Mutations of a nanobody against a DUF1292 protein

The target was a DUF1292 domain-containing protein from Lachnospiraceae.

Target sequence: MTLIELQKRLSTENHIIGSLQVECGKRTEVPDIIGIYEENGVFYVYDTNDRGGVVILDEGAEEEMTEALYRRVLKVEKRYLKKRNNI

Starting nanobody, numbered sequentially along the chain: DVQLVESGGGLVQPGGSLRLSCAASGRDFSTRTLGWFRQAPGKEREFIGAIDLSDGIRYYALSEYGRFTISRDNSKNTLYLQMNSLRPEDTAVYYCAAIEDYRRVRSDDVLYWGQGTLVTVSS

The two are predicted to dock like this:
């Protein structure tokens, strides 16, 4: 999918992922971010850690990396919902 | 408990390469995230990267992206850090660590530390 399509899907699908926030299109050092950005024609899926460090999770073409970010959001939601149900 | 023993540190010239090993043992090994940290003189410990042993996904700090590679030997409980294009500023004690979540890298959040192995990059 494209970056615009990804942003639209995430905004309409209302995933439950706790304090994690999704950034589409820019790199930031704010904690609790998962995101995607482009640099020199390469797309990067990244996280930020609790020290403000940027951690690269994957790199590639737009279609692959937008799908990769989407799958990671679903994985985070699955883990979050599992924890809630076990309480 | 998980026990971690690093090896492979030493003196290397700038531009050189070095491979560190971390032998891991103990219960619950397959469900852990194992990572590499380093501490240069006078600095705080710095996250380098990690691997989630449950799915094999690798995570790399942006600052060293492209120079360092994490791998494992599936037949052994051994984690590797391959360091290429080494610079004097890479001089540090390198630690293997067991962490619950690669996003929680404060020292108080690390479950188990190795004792460290010294890497010196100098001509």

All structures and binding effects described here were computed, and none was measured.

The first variant changed Arg58 to Thr in the binder's CDR2, where the arginine had only grazed target Ile56 and Leu57. With this mutation, predicted affinity increased, and the variant became the parent sequence. Thr58 made no lasting contact, and binder Arg32 came near the like-charged target Arg79, so the contacts did not explain the gain.

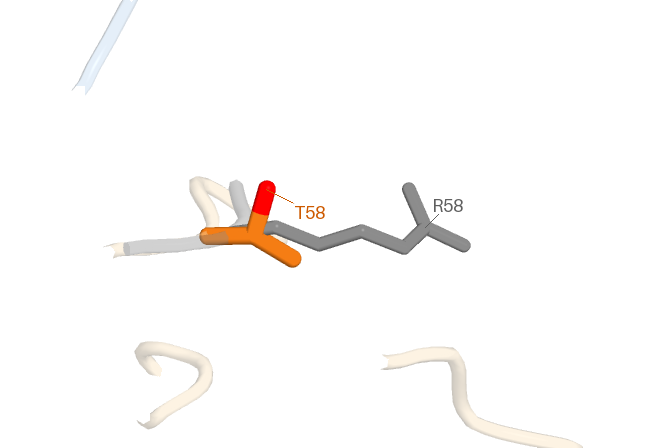
Arg58 to Thr, with the old side chain gray and the new one orange; target residues, blue in close-ups, are here too distant to be drawn. In every panel, a dashed line is a polar contact in that particular model; the text counts only contacts that most of the models share.

Val105 to Tyr replaced a CDR3 residue that lay against target Asn49 and Arg51 and made a backbone hydrogen bond to Asp50. Introducing it brought a steep decline in predicted binding, and it was not kept. No reliable bound structure emerged. This parent sequence may have depended on the fit of the small valine against that target loop.

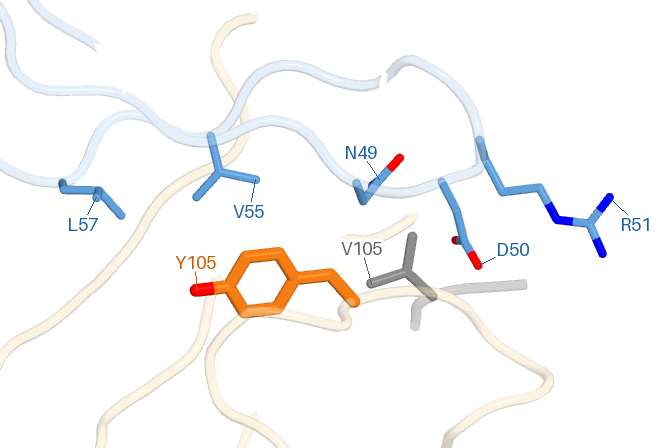
Val105 to Tyr, with target Asn49, Asp50, Arg51, Val55 and Leu57.

The next variant combined Asp28 to Thr in CDR1, Ile57 to Asp in CDR2 and Val105 to Tyr. Of the old residues, only the valine had steadily touched the target, at Asn49 through Arg51. Provided all three were present, the binder's modelled hold tightened greatly, and this became the parent sequence.

Thr28 made no steady contact, but Asp57 formed salt bridges with target Arg72 and Lys75. Nearby, binder Asp52 paired with target Lys75 and Arg79, and binder Ser54 hydrogen-bonded to that arginine. Tyr105 rested on target Val55 and hydrogen-bonded to Asp47, a partner that binder Tyr102 lost. The new carboxylate plausibly anchored CDR2 to the target's basic helix, although this variant alone could not apportion credit.

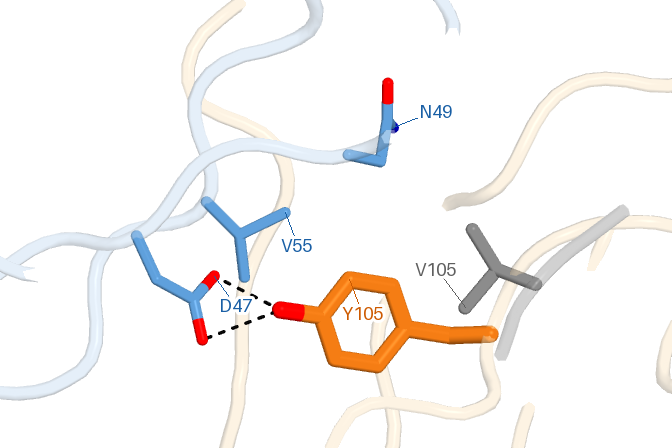
Val105 to Tyr, with the old binder laid onto the new pose beside target Asp47, Asn49 and Val55.

Tyr105 to Glu removed the binder ring that met target Asp47 and Val55. Once this mutation was made, the predicted interaction remained about as strong, and the parent sequence was retained. Glu105 formed a salt bridge with target Lys83, while binder Arg106 lost one with target Asp50, so gains and losses may have cancelled.

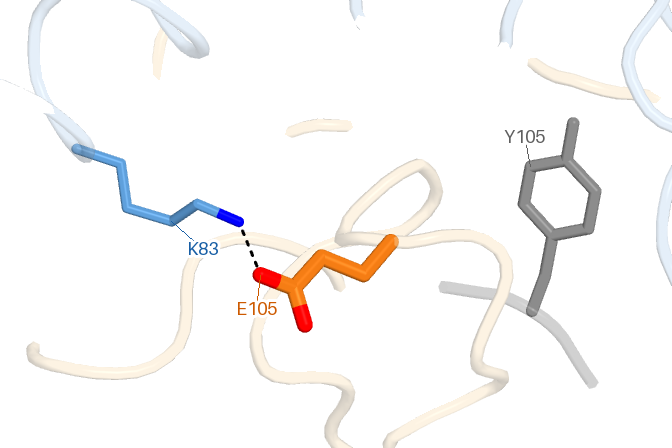
Tyr105 to Glu, with the old binder laid onto the new pose beside target Lys83.

Asp52 to Glu, Asp57 to Gln and Ser107 to His came together. The binder's aspartates had between them engaged target Arg72, Lys75 and Arg79, while the serine had no steady partner. With these mutations, computed affinity decreased sharply, and the variant was dropped. Glu52 bridged only to target Arg79, Gln57 turned to target Leu57, and His107 stayed free. Lost charge pairing was the likely cause, though no single mutation could be blamed.

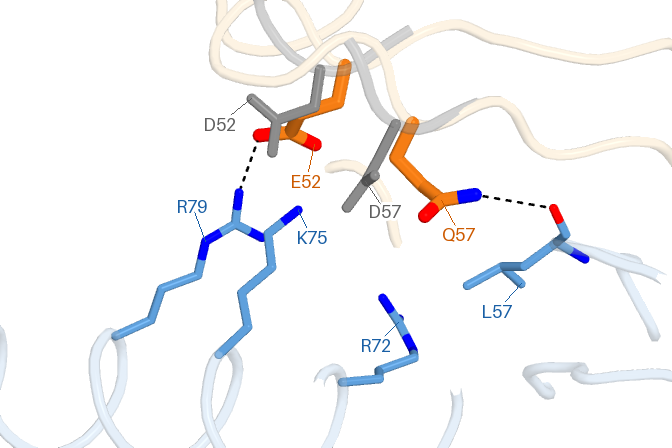
Asp57 to Gln and Asp52 to Glu, with target Leu57, Arg72, Lys75 and Arg79.

Asp55 to Lys reversed the charge of a CDR2 residue paired with target Lys75. Introducing it produced a large decline in predicted binding, so the parent sequence stood. The binder could not be placed with confidence, probably because an attraction to the basic helix had become a repulsion.

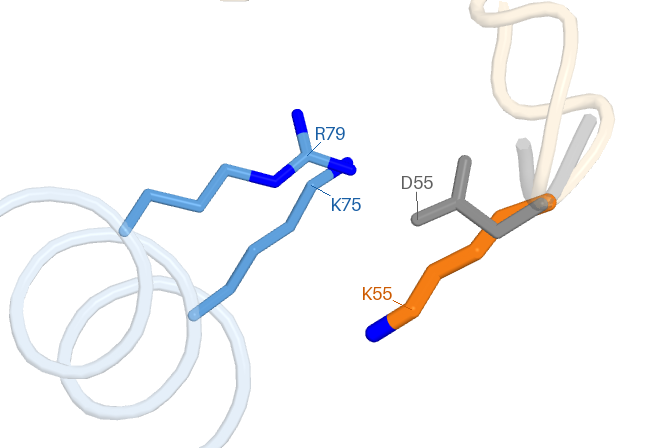
Asp55 to Lys, laid onto the parent's pose beside target Lys75 and Arg79.

Ser107 to Ile altered a CDR3 position with no regular target contact. With isoleucine present, the binder's expected hold was essentially unchanged, and serine was kept. Isoleucine found no partner either, suggesting that this side chain mattered little to recognition.

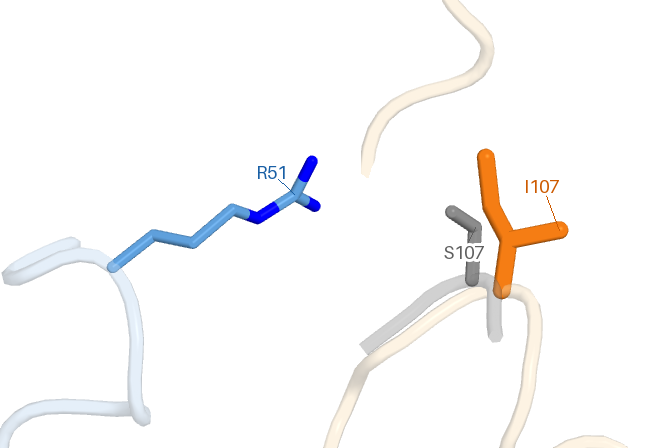
Ser107 to Ile, with target Arg51.

Arg106 to Ser shortened a CDR3 side chain that lay against target Asp50 in a salt bridge. Once it was made, the modelled interaction was roughly preserved, and the parent sequence stayed. Ser106 merely brushed target Arg51, but binder Tyr102 gained packing against target Arg79, as did binder Tyr105 against target Asp47 and Asn49. The bridge appeared dispensable or easily offset.

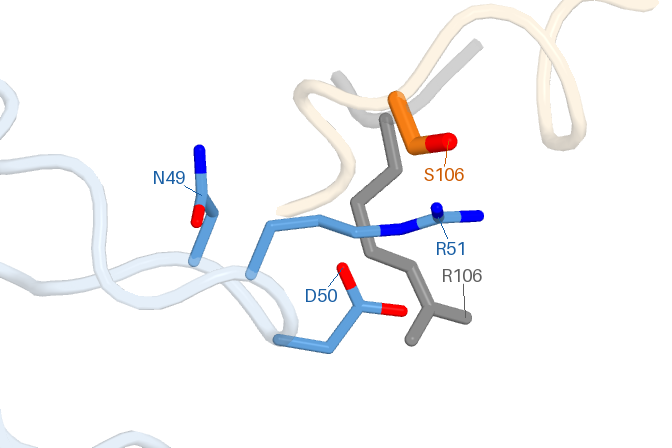
Arg106 to Ser, with target Asn49, Asp50 and Arg51.

Another variant joined Asp52 to Lys, Asp57 to Glu and Tyr102 to Ala. The binder's aspartates had bridged to target Arg72, Lys75 and Arg79, and its tyrosine had touched target Val76. In this case predicted affinity fell steeply, and the variant was discarded. No dependable complex was obtained. A lysine facing the basic helix was a plausible cause, but its effect was inseparable from the other two.

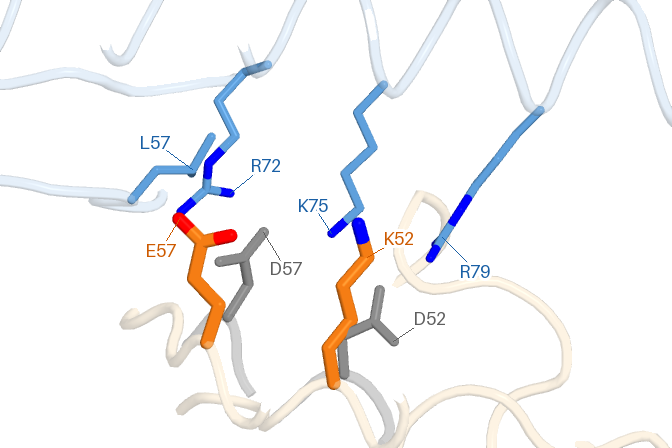
Asp57 to Glu and Asp52 to Lys, laid onto the parent's pose beside target Leu57, Arg72, Lys75 and Arg79.

Asp57 to Asn put an amide in place of the binder carboxylate that paired with target Arg72 and Lys75. Introducing it gave a large drop in computed binding, and aspartate was retained. The variant had no convincing bound arrangement. Because asparagine is nearly the same size and shape as aspartate, the comparison pointed to the negative charge as the important property.

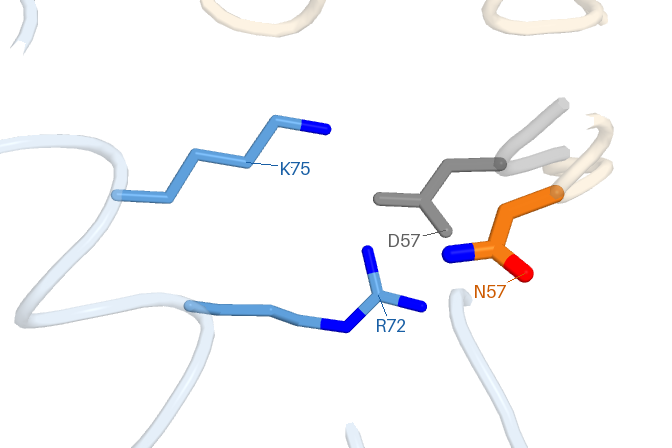
Asp57 to Asn, with target Arg72 and Lys75.

Arg32 to Tyr changed the CDR1 residue whose positive charge lay near target Arg79. Provided tyrosine was present, the binder's predicted hold tightened, and this variant became the parent sequence. Tyr32 had no steady target contact, while binder Tyr102 left target Val76 for Val55 and Asp47, regaining its hydrogen bond to the latter. The benefit probably came from relieving repulsion, perhaps helped by this adjustment of CDR3.

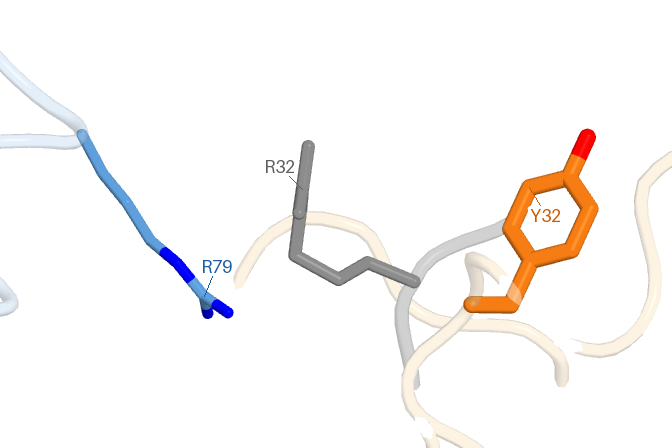
Arg32 to Tyr, with target Arg79.

Asp57 to Ile restored the binder's original residue where aspartate now bridged to target Arg71, Arg72 and Lys75. Once this was done, the computed interaction was severely undermined, and the reversion was rejected. No trustworthy pose remained. Isoleucine cannot pair with these charges, and the result supported a central role for Asp57 in the earlier triple mutation.

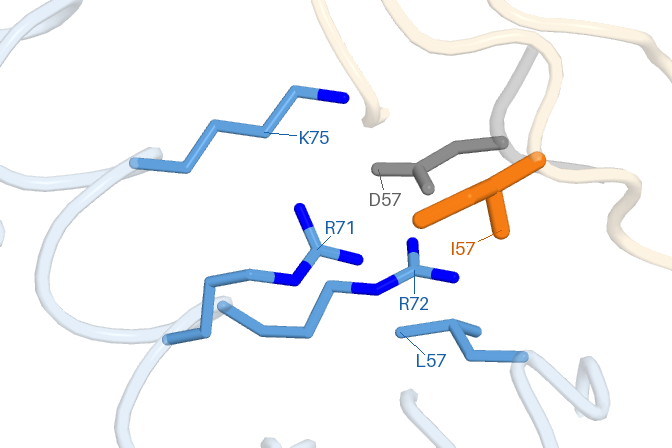
Asp57 to Ile, laid onto the parent's pose beside target Leu57, Arg71, Arg72 and Lys75.

Glu100 to Pro replaced a CDR3 residue that formed a salt bridge with target Lys83. With this mutation, expected affinity decreased, and the parent sequence stood. Pro100 had no stable partner, and the links from binder Glu44 to target Arg51 and from binder Tyr102 to target Asp47 also disappeared. Besides removing a charge, proline may have constrained the loop unfavorably.

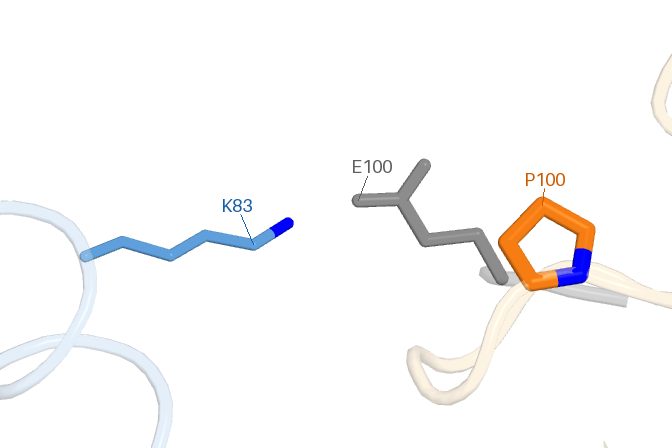
Glu100 to Pro, with target Lys83.

Asp52 to Tyr placed an aromatic ring where CDR2 had paired with target Lys75 and Arg79. Its introduction led to a major decline in predicted binding, and it was not carried forward. The complex could not be modelled reliably. Loss of the charge, added bulk or both could have been responsible.

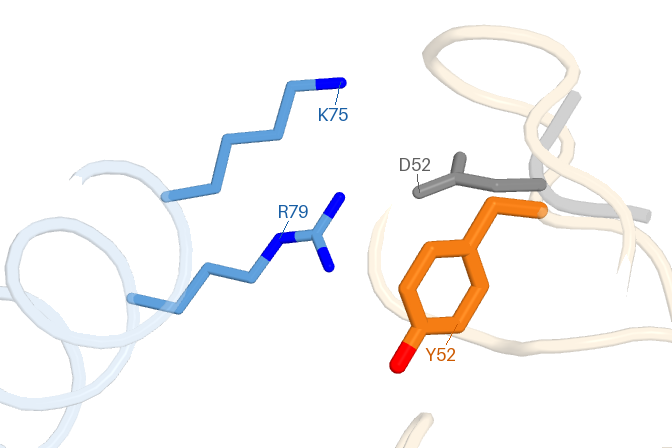
Asp52 to Tyr, with target Lys75 and Arg79.

Tyr59 to Phe removed the hydroxyl from a CDR2 residue that rested on target Leu57 and hydrogen-bonded to Arg72 and Lys75. With phenylalanine present, the binder's modelled hold loosened greatly, so tyrosine stayed. The ring still met target Leu57, but those hydrogen bonds were gone and some CDR3 contacts shifted. The hydroxyl seemed to be an important tie to the helix.

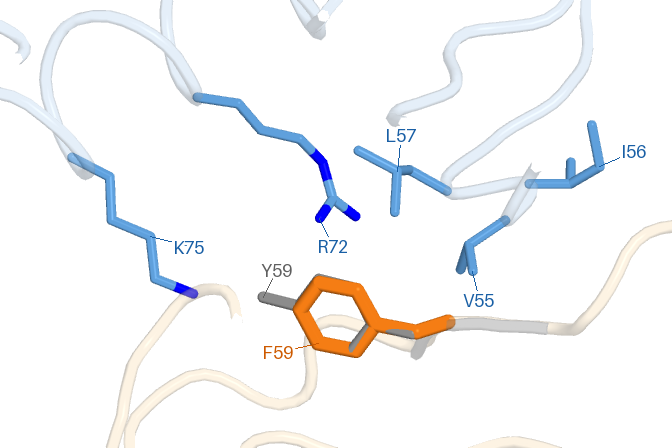
Tyr59 to Phe, with target Val55, Ile56, Leu57, Arg72 and Lys75.

Thr58 to Val, Arg103 to Ala and Arg104 to Tyr were combined. Binder Thr58 had only skimmed the target; Arg103 had lain against target Asp47 and Asn49 and shared a backbone hydrogen bond with Asp50, which binder Arg104 also touched. Once these mutations were made, the predicted interaction was greatly weakened, and none was kept. The binding geometry became uncertain. Disrupted CDR3 packing was a reasonable explanation, though the individual effects were unresolved.

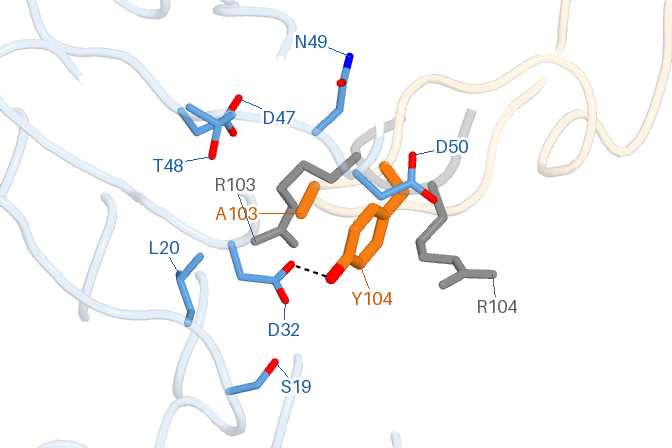
Arg103 to Ala and Arg104 to Tyr, with target residues including Asp32, Asp47, Asn49 and Asp50.

Tyr102 to Asp replaced the CDR3 ring that sat against target Val55 and Asp47 and hydrogen-bonded to the latter. With this change, computed affinity decreased sharply, and the parent sequence was retained. Asp102 made no persistent contact, and binder Arg103 lost its backbone bond to target Asp50. A short carboxylate probably could not replace the ring's packing, and target Asp47 may have repelled it.

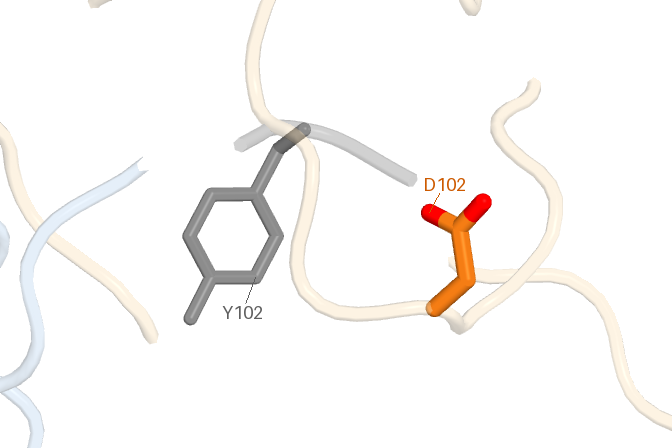
Tyr102 to Asp, with the old binder laid onto the new pose and no target residue near enough to be drawn.

Tyr59 to Lys put a flexible cation in place of the binder ring linking target Leu57 with Arg72 and Lys75. Introducing it brought a large decline in predicted binding, and it was set aside. Lys59 lay against target Val55 and Leu57 without hydrogen-bonding to the helix, and binder Tyr102 lost its contacts with target Asp47 and Val55. As with phenylalanine, packing alone seemed insufficient, and the positive charge may have added a penalty.

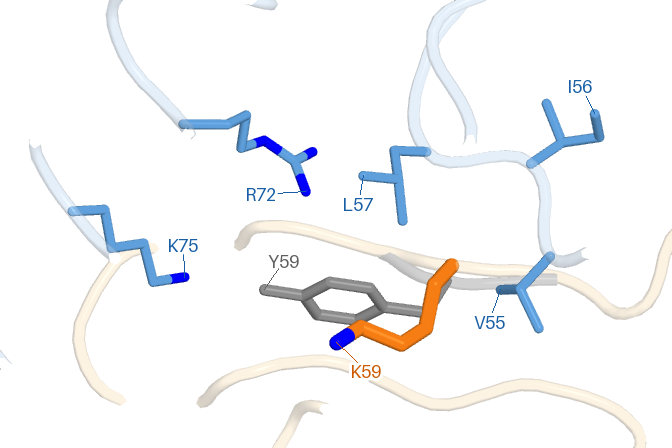
Tyr59 to Lys, with target Val55, Ile56, Leu57, Arg72 and Lys75.

The best design overall carried Asp28 to Thr, Arg32 to Tyr, Ile57 to Asp, Arg58 to Thr and Val105 to Tyr. It had a confidently modelled interface and was predicted to bind far better than the starting nanobody.

Final sequence: DVQLVESGGGLVQPGGSLRLSCAASGRTFSTYTLGWFRQAPGKEREFIGAIDLSDGDTYYALSEYGRFTISRDNSKNTLYLQMNSLRPEDTAVYYCAAIEDYRRYRSDDVLYWGQGTLVTVSS

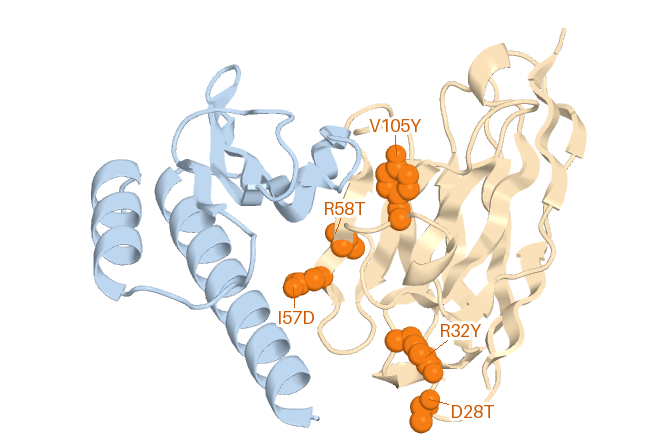
The whole final complex, with the target pale blue, the binder pale orange and side chains that differ from the start as orange spheres.

The predictions favored, above all, an acidic CDR2 facing target Arg71, Arg72, Lys75 and Arg79, with aspartates at binder positions 52, 55 and 57. They also favored tyrosine at binder positions 59 and 102, where it combined packing on the target's strands with hydrogen bonding, and glutamate at 100 opposite target Lys83. Framework contacts appeared in both the starting and final complexes but were never tested by mutation: binder Phe47, Tyr60, Leu62 and Tyr65 lined the target strand from Val54 to Glu59, and binder Glu44 paired with target Arg51.

The predictions disfavored positive binder residues near the basic helix, neutral replacements for the CDR2 aspartates, loss of the Tyr59 hydroxyl, proline at 100 and aspartate at 102. Binder positions 106 and 107 tolerated the single mutations tried. Position 105 depended on its context, accepting tyrosine or glutamate in variants that also carried Asp57.